The site on this target poses a mixed chemical problem. It spans a helical stretch and the strand that follows, where acidic and basic side chains are interspersed with small nonpolar patches. A binder has to cover those patches without leaving the neighbouring charges buried and unpaired. The target is the autoinducer 2-degrading protein LsrG from Thalassoglobus, possibly a single domain of it, and the binder is an antibody Fv.

Target sequence: MFIVTVNFKAKPDKIEEFREAILFQAKSSRDNEAGCQQFDVVISQDDPSRFFVYEIYDDAAAFEVHKNSPHSAITGERVPDLIEERDLQIWTKIDG

Starting Fv: VH: QVQLVQSGAEVKKPGASVKLSCKASGFSFRYSYISWVRQAPGQGLEWMGEIDLGDGETNYAQKFQGRVTITADTSTSTAYMELSSLRSEDTAVYYCARRPGFKDRETNDTRGIGFSSWGQGTLVTVSS VL: DIQMTQSPSSLSASVGDKVTITCHASQGISFYLAWYQQKPGKAPKPLIYAASALQSGVPSRFSGGGSGADYTLTISSLQPEDFATYYCQQSYSEPFTFGQGTKVEIK

Modelled complex:
Amino acid sequence: MFIVTVNFKAKPDKIEEFREAILFQAKSSRDNEAGCQQFDVVISQDDPSRFFVYEIYDDAAAFEVHKNSPHSAITGERVPDLIEERDLQIWTKIDG
Amino acid sequence: QVQLVQSGAEVKKPGASVKLSCKASGFSFRYSYISWVRQAPGQGLEWMGEIDLGDGETNYAQKFQGRVTITADTSTSTAYMELSSLRSEDTAVYYCARRPGFKDRETNDTRGIGFSSWGQGTLVTVSS
Amino acid sequence: DIQMTQSPSSLSASVGDKVTITCHASQGISFYLAWYQQKPGKAPKPLIYAASALQSGVPSRFSGGGSGADYTLTISSLQPEDFATYYCQQSYSEPFTFGQGTKVEIK
């Protein structure tokens, strides 16, 4: 399994717009990518500007399909101006 | 409001260098690239290269590798393009353009979306 | 390098006409396709990104479509201000290449 995590900090005045953008991405990936097993978006209990995204793909090729999708291109245009921080990390599941 | 304001027109002799500036405002500096694109008189658009404003890394079109240098000064929000060993075929309008985007440290993927904002252009004339 | 080929190179049209410009990439570019409008002496103006998404402030008479290697720009009812040169550009792989342009002229 190919696991991706992303930490975001939205700009204070852009939180709602960022929320809409990332939820669009999550739904689009879950609905339209056969290789997307899971796409969760969660908000920090302490800071409403902080979001964590947990994504599971079949393999690296499925993540490549995700990056090449039309909804990912739309998100890639919208998100950079809505955030202060982004940190993407890639993981391998060791118990499967 | 995204704005890209470029330095004024230049006239140069063959063999000289030119350094153009592009002052940027109104966007997320960390998640942006500044590209340089030129257009010779009556011709189409030609991508020269870009700089990632987040980490200072550059990528150049192979045609310009070794002659072009793109830099940025984050404290003044200004990108620069220097083109050396000028020839008459380098006569063109030079544009800076911003494209939003991310670079992931692990994948180093710079695949992007188009240029959302353009500078007004700078004419460089190279004549003997 | 990915080569971008526009068709036609020029066209003549009247106000109110529907105009379609095509852009062919030498390989698939996965919707990383933009359209620009350029008038003489001016910088290119962004119209479309991600093949079909309108840039902010662009009139709804402009639309983009296509997939894979083949894309279109459509102007549903040409207006006087739409006489210009149009460029496609791929942003899938560096160098980010442009089509040669399509000049739309008044008939």
């Amino acid at each position: 399994m190919f696991i991706v995590t992303v930490n975001f900090k939205a700009k204070p005045d852009k939180i709602e717009e960022f929320r809409e953008a990332i939820l669009f991405q999550a739904k689009s990936s879950r609905d339209n990518e056969a290789g997307c097993q899971q796409f969760d978006v969660v908000i920090s209990q302490d800071d409403p500007s902080r979001f964590f995204v947990y994504e599971i793909y079949d393999d690296a090729a499925a993540f490549e399909v995700h990056k090449n999708s039309p909804h990912s291109a739309i998100t890639g245009e919208r998100v950079p101006d809505l955030i202060e921080e982004r940190d993407l990390q890639i993981w391998t599941k060791i118990d499967g | 409001q995204v704005q890209l304001v470029q330095s004024g027109a230049e006239v140069k002799k063959p063999g000289a260098s030119v350094k153009l500036s592009c002052k940027a405002s109104g966007f997320s500096f960390r998640y942006s690239y500044i590209s340089w694109v030129r257009q010779a008189p009556g011709q189409g658009l030609e991508w020269m290269g870009e700089i990632d404003l987040g980490d200072g890394e550059t990528n150049y079109a192979q045609k310009f590798q070794g002659r072009v240098t793109i830099t940025a000064d984050t404290s003044t929000s200004t990108a620069y393009m220097e083109l050396s060993s000028l020839r008459s075929e380098d006569t063109a309008v030079y544009y800076c353009a911003r494209r939003p985007g991310f670079k992931d440290r692990e994948t180093n993927d710079t695949r992007g979306i188009g240029f959302s904002s353009w500078g007004q252009g700078t004419l460089v004339t190279v004549s003997s | 390098d990915i080569q971008m080929t526009q068709s036609p190179s020029s066209l003549s049209a009247s106000v109110g006409d529907k105009v379609t410009i095509t852009c062919h990439a030498s390989q698939g570019i996965s919707f990383y396709l933009a359209w620009y409008q350029q008038k003489p002496g001016k910088a290119p103006k962004p119209l479309i990104y991600a093949a079909s998404a309108l840039q902010s402030g662009v009139p709804s008479r402009f639309s983009g479509g296509g997939s894979g290697a083949d894309y279109t720009l459509t102007i549903s009812s040409l207006q006087p201000e739409d006489f210009a040169t149009y460029y496609c550009q791929q942003s899938y792989s560096e160098p980010f290449t442009f089509g040669q342009g399509t000049k739309v002229e008044i008939k």

All structures and outcomes here are a model's predictions of binding, and none is measured. Numbering runs sequentially along each chain and follows no antibody scheme. Binder residues are marked heavy or light, and residues with neither label belong to the target.

In the starting model, heavy CDR-H3 reaches across the site from the helical residues E64 and K67 to the strand residue I90. Heavy CDR-H1 lies near P80 and the start of the strand, while the light chain meets the helical surface between K67 and E77. Each mutant is built on the current lead and compared with it, beginning with the starting Fv.

Heavy G101->K underperforms in silico. The glycine, in CDR-H3, only grazes P80, and with lysine there the model cannot place the Fv with confidence. A long charged side chain may not fit here, or the loop may need the backbone freedom of glycine. The starting Fv remains the current lead.

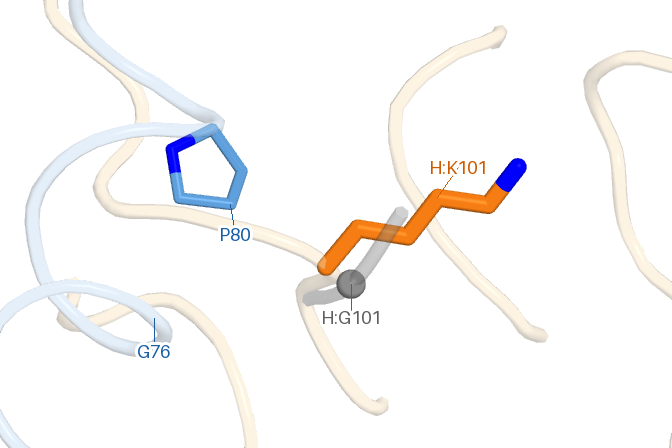
Heavy G101->K laid onto the earlier pose near target G76 and P80, with the old side chain in gray, the new one in orange and target residues in blue. Here and below, any dashes link polar atoms that lie close in one sampled model; the text goes by what most predictions agree on, which may be fewer bonds.

With heavy Y31->F, computed binding goes up. The CDR-H1 tyrosine rests against P80, I83, E85 and R86 and hydrogen bonds to the backbone of R86. Phenylalanine gives up that bond, keeps the packing and extends it to E84, while nearby heavy S28 gains a hydrogen bond to K11. The patch seems to value the ring more than the hydroxyl, plausibly because proline, isoleucine and the aliphatic stems of the charged residues offer a largely nonpolar surface. This mutant becomes the current lead.

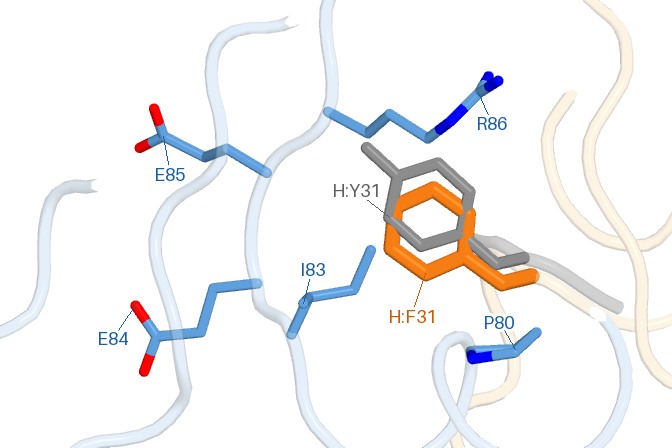
Heavy Y31->F with target P80, I83, E84, E85 and R86.

The double mutant heavy I113->A / light A50->E underperforms the current lead in silico. Heavy I113 in CDR-H3 covers A73, G76 and E77, and light A50 in CDR-L2 also sits against A73. After the swaps, no reliable pose emerges. Alanine removes nonpolar bulk from the helix face, and glutamate brings a negative charge to a spot close to E77. Either could be responsible, and neither is kept.

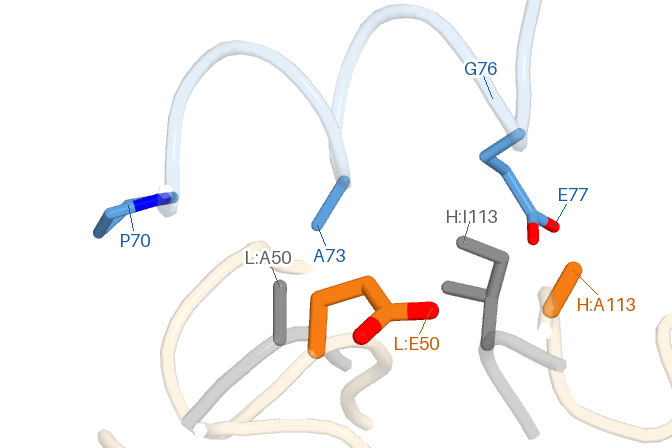
Heavy I113->A / light A50->E with target P70, A73, G76 and E77.

Heavy F31->W leaves computed binding about level. Tryptophan still covers P80, I83 and R86 but lacks the contacts that phenylalanine makes with E84 and E85. The patch apparently accepts a larger ring without rewarding it, so heavy F31 stays.

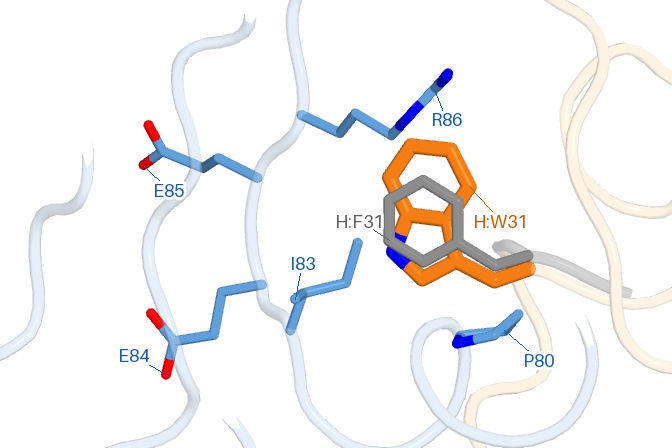
Heavy F31->W with target P80, I83, E84, E85 and R86.

Computed binding goes down with heavy S28->L. In the current lead, this CDR-H1 serine hydrogen bonds to K11 and to the backbone of P80, and its own backbone bonds to D81. The leucine mutant yields no trustworthy pose. Leucine is bulkier and has no hydroxyl, so it may be a poor match for this polar edge of the site. Serine is retained.

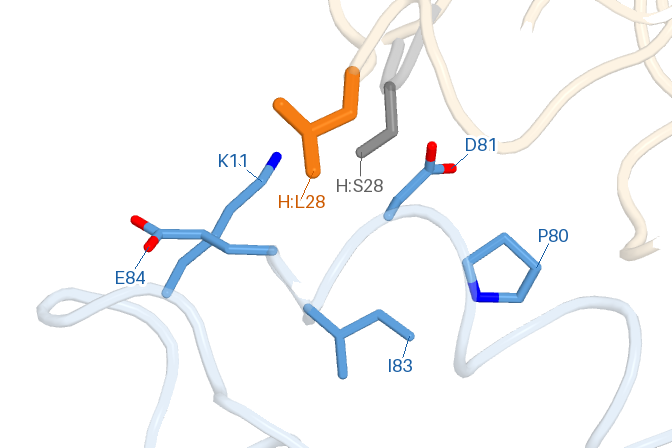
Heavy S28->L with target K11, P80, D81, I83 and E84.

Light F31->T makes no real difference in silico. The CDR-L1 phenylalanine leans on P70, whereas threonine only brushes N68. Elsewhere, light Q55 picks up a hydrogen bond to E77. Either the ring contributes little or the new bond offsets its loss, and the current lead is unchanged.

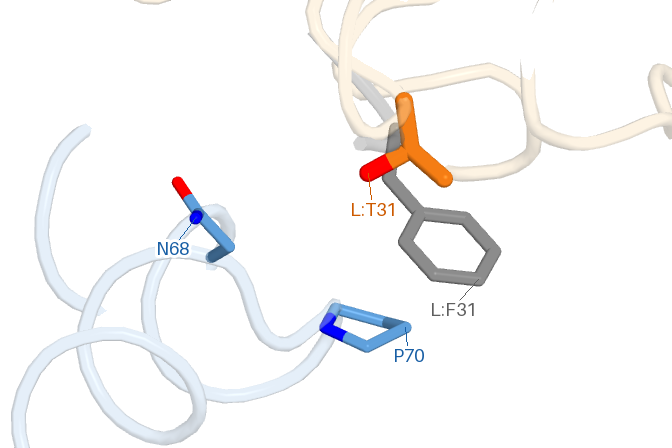
Light F31->T with target N68 and P70.

For light F31->M, computed binding again holds steady. Methionine makes no lasting contact with the target. The bond from light Q55 to E77 appears here too, and heavy F31 loses its contact with R86. Since a flexible nonpolar chain and a small polar one both do about as well as the ring, light position 31 looks permissive. The swap is not carried forward.

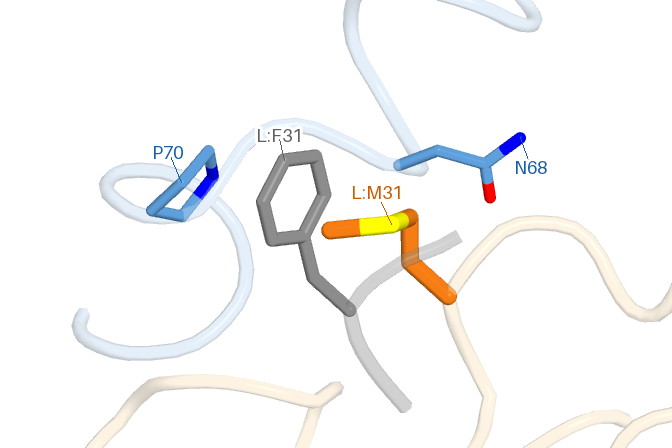
Light F31->M with target N68 and P70.

Heavy P100->K outperforms the current lead in silico. The CDR-H3 proline lies against E77 and P80 but has nothing to offer the surrounding acids. Lysine preserves that packing, forms salt bridges with E77 and D81, and hydrogen bonds to the backbone of E77. Its shape appears well suited to the job, with a hydrocarbon stem to lie along the helix and an amine to reach carboxylates about a turn apart.

Heavy S28 loses its hydrogen bonds to K11, P80 and D81 in this mutant, which suggests that they are dispensable and that the trouble with leucine there may have more to do with bulk. The current lead now carries heavy F31 and heavy K100.

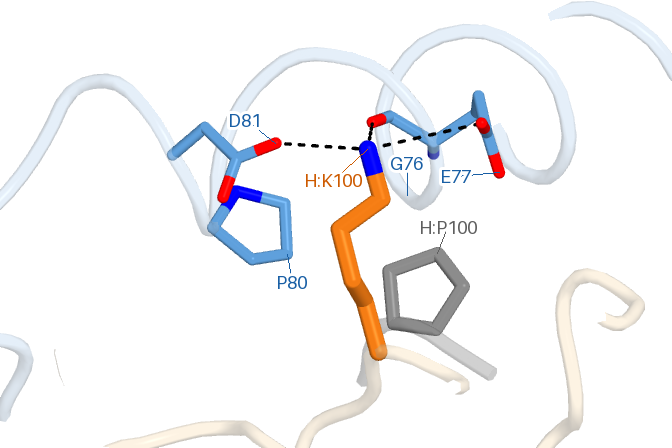
Heavy P100->K with target G76, E77, P80 and D81.

Light F31->Y performs on a par with the current lead in silico. Tyrosine rests on P70 just as phenylalanine does, and its hydroxyl finds no partner on the target. This fits the picture of a tolerant position at the rim of the interface, and phenylalanine stays.

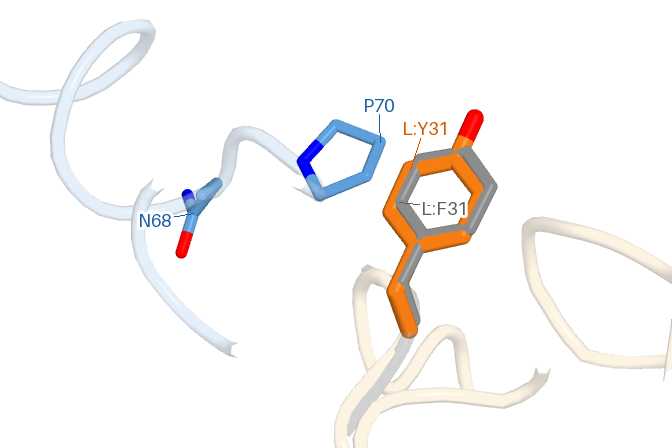
Light F31->Y with target N68 and P70.

Computed binding goes up with heavy E106->F / light Y32->W. In the current lead, heavy E106 in CDR-H3 has no stable contact, whereas phenylalanine settles onto the strand residues L88 and I90, a natural surface for a nonpolar ring. In CDR-L1, tryptophan keeps the tyrosine's contact with A73 and trades a hydrogen bond to the backbone of K67 for one to N68.

The surroundings shift as well. Heavy R105 bonds to Q89, light Q55 bonds to E77, and heavy R111 is no longer close to the like charge of K67. On the other side of the ledger, heavy D109 comes near the like charge of E64, and light S30 and light A50 ease away from N68 and A73. Neither swap is tested alone, so the gain belongs to the pair, and both join the current lead.

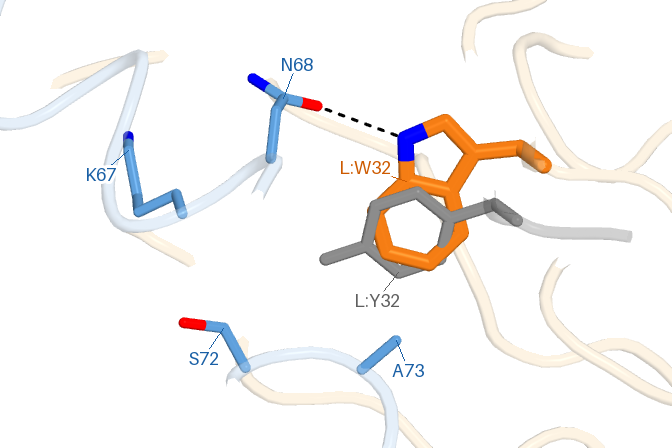
Light Y32->W, one swap of the pair, with target K67, N68, S72 and A73.

Light Y49->F leaves computed binding essentially unchanged. This framework tyrosine lies against E77. Phenylalanine does the same and also touches I74, while heavy S28 gains a bond to the backbone of I83. The hydroxyl appears unnecessary, but removing it brings no advantage, so tyrosine stays.

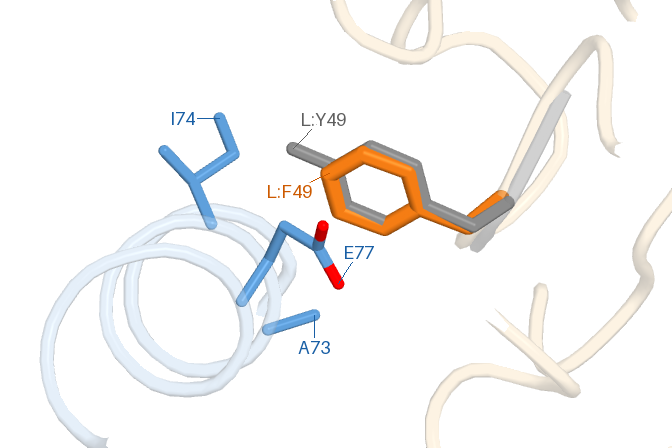
Light Y49->F with target A73, I74 and E77.

Heavy T107->Q / light Y49->R underperforms by a wide margin in silico. Heavy T107 in CDR-H3 skims K67, and glutamine makes only glancing contact with E64 and K67. Light R49 keeps the packing against E77 and adds a salt bridge to it, and light W32 gains contact with N68. However, heavy K100 loses its salt bridge to E77, and light Q55 loses its hydrogen bond to the same residue. The arginine may simply displace the partners this acid already has, though the glutamine could share the blame. Both swaps are dropped.

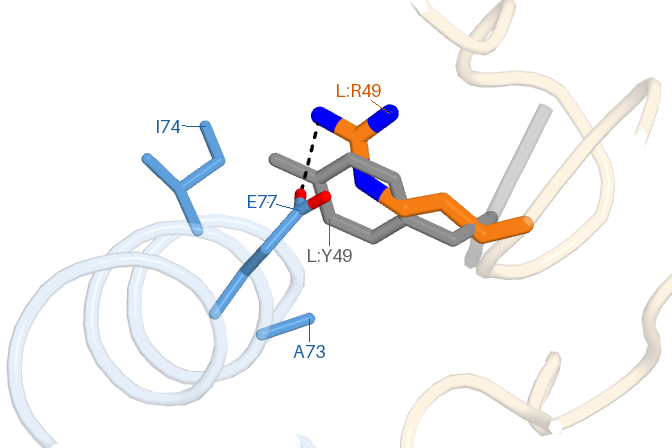
Light Y49->R, one swap of the pair, with target A73, I74 and E77.

With heavy S28->Q / heavy R98->A, computed binding goes down sharply. Heavy S28 by now only hovers near K11, P80 and I83, while heavy R98 in CDR-H3 holds a salt bridge with D81. The model finds no convincing placement for the double mutant. Losing the salt bridge is a plausible cause, but leucine has already fared poorly at heavy position 28, and glutamine is also larger than serine. The effects cannot be separated, and the current lead stands.

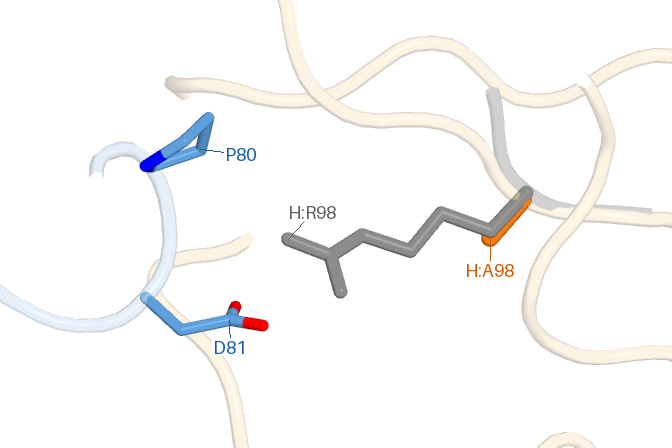
Heavy R98->A, one swap of the pair, laid onto the earlier pose near target P80 and D81.

Light A50->P strongly underperforms in silico. Alanine is only in marginal contact with A73, and proline sits more firmly against it. Heavy D104 gains contact with L88, and light Y49 hydrogen bonds to E77 in place of light Q55. These contacts do not account for so large a drop. Proline may strain the backbone of CDR-L2, and alanine is kept.

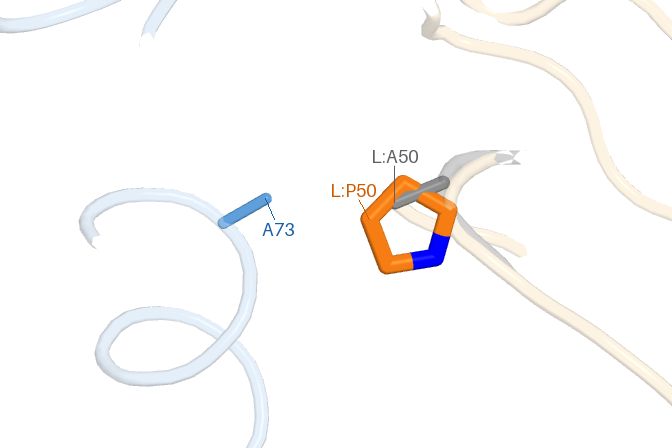
Light A50->P with target A73.

Heavy K100->R sends computed binding down steeply. Arginine reproduces the lysine's packing against E77 and P80, its salt bridges with E77 and D81, and its bond to the backbone of E77. The mutant even adds hydrogen bonds from heavy S28 to K11 and from heavy R30 to the backbone of E84, along with contact between light S30 and N68. Nothing in these contacts explains the loss. The broad guanidinium group may fit less comfortably than a compact amine, but in any case positive charge alone is not enough. Lysine stays.

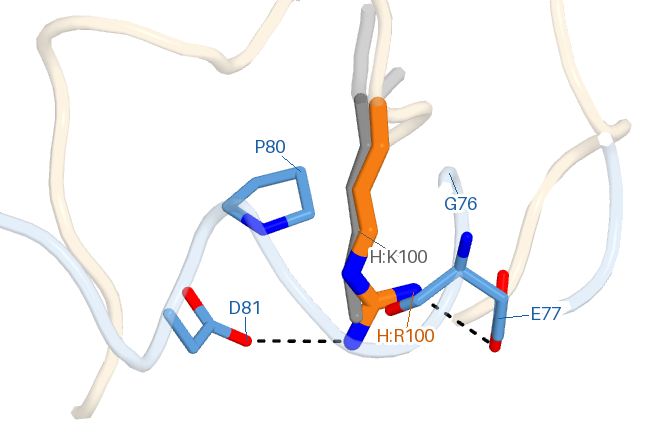
Heavy K100->R with target G76, E77, P80 and D81.

The pair heavy F27->L / light Y49->S underperforms in silico. Heavy F27 in CDR-H1 has only a faint contact with D81, and leucine has no consistent one. Serine at light position 49 scarcely reaches E77, and heavy K100 also stops packing against that residue, although heavy S28 gains bonds to the backbones of P80 and I83. An aromatic ring at light position 49 may help enclose E77, which would fit the neutral result with phenylalanine. The heavy swap could also disturb its own loop, and neither is adopted.

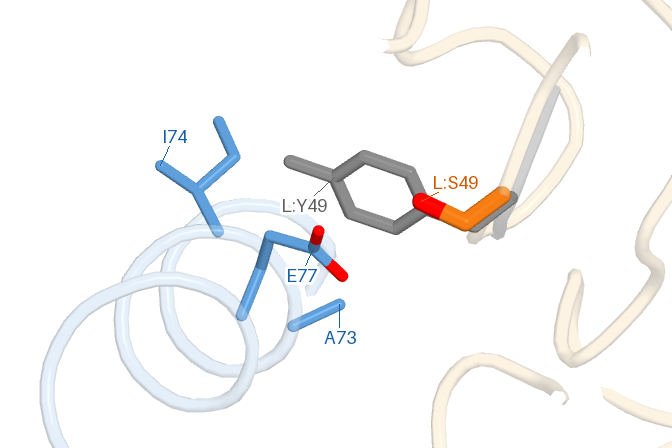
Light Y49->S, one swap of the pair, with target A73, I74 and E77.

For heavy D104->I, computed binding goes down. This CDR-H3 aspartate has no persistent target contact in the current lead, while isoleucine reaches F63 and K67. At the same time heavy F106 comes off L88 and I90, and heavy R105 loses its bond to Q89, though heavy S28 gains one to the backbone of I83. The new nonpolar contact seems to draw the loop away from the strand, costing more than it brings. Aspartate is retained.

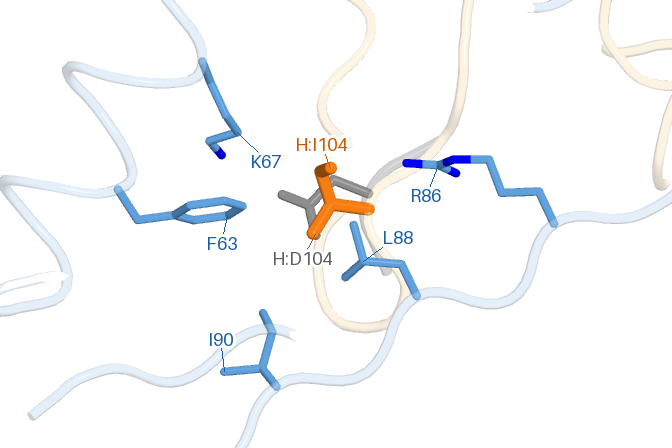
Heavy D104->I with target F63, K67, R86, L88 and I90.

Heavy F31->S falls far short of the current lead in silico. Where phenylalanine spreads across P80, I83, E84, E85 and R86, serine just grazes P80. Heavy F102 also loses contact with V79, and heavy R111 loses its hydrogen bond to N68. Taken with the tyrosine and tryptophan results, this suggests that the patch needs a large ring, which may also steady other parts of the interface. The swap is discarded.

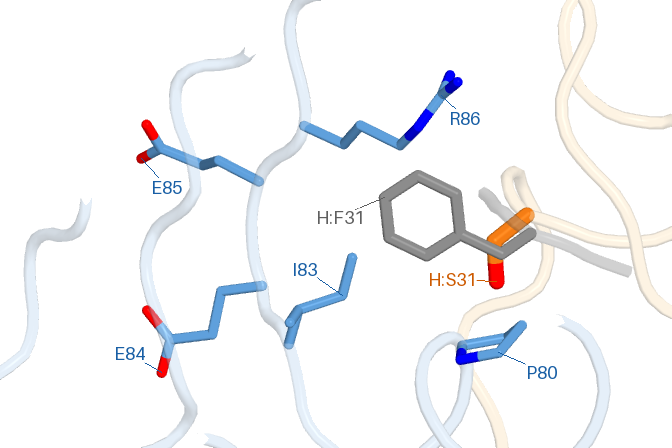
Heavy F31->S with target P80, I83, E84, E85 and R86.

The best design overall is therefore heavy Y31->F / heavy P100->K / heavy E106->F / light Y32->W. It outperforms the starting Fv by a large margin in silico, and its interface is predicted with moderate confidence.

Final Fv: VH: QVQLVQSGAEVKKPGASVKLSCKASGFSFRFSYISWVRQAPGQGLEWMGEIDLGDGETNYAQKFQGRVTITADTSTSTAYMELSSLRSEDTAVYYCARRKGFKDRFTNDTRGIGFSSWGQGTLVTVSS VL: DIQMTQSPSSLSASVGDKVTITCHASQGISFWLAWYQQKPGKAPKPLIYAASALQSGVPSRFSGGGSGADYTLTISSLQPEDFATYYCQQSYSEPFTFGQGTKVEIK

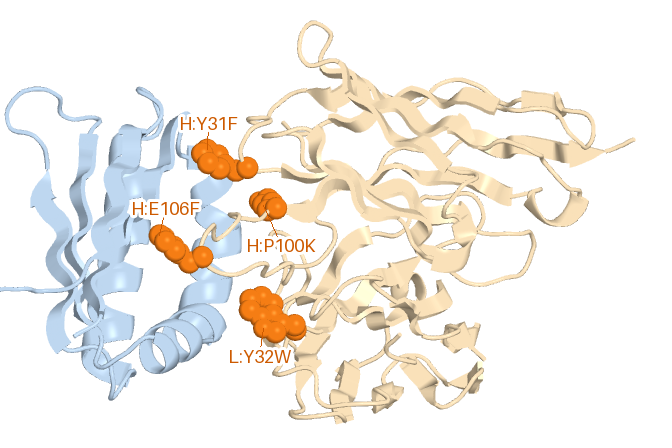
The whole final complex, with the target in pale blue, the binder in pale orange and the side chains that differ from the start as orange spheres.

Against this target, the predictions favor aromatic cover on the nonpolar patches and carefully placed positive charge on the acidic helix. The surface around P80, I83 and R86 takes phenylalanine or tryptophan at heavy position 31, with heavy F102 alongside. E77 and D81 are best served by lysine at heavy position 100, while heavy R98 also pairs with D81. Phenylalanine at heavy position 106, over L88 and I90, and tryptophan at light position 32, beside N68 and A73, are favored as a pair. Heavy I113 and a ring at light position 49 cover the helix around E77, though the evidence for needing them comes from double mutants. Light position 31 tolerates varied side chains.

The predictions disfavor serine at heavy position 31, arginine at heavy position 100, lysine in place of heavy G101, leucine in place of heavy S28 and proline in place of light A50. They also caution against new contacts that displace existing ones, whether from another cation competing for E77 or from a nonpolar side chain at heavy position 104 that appears to pull CDR-H3 off the strand.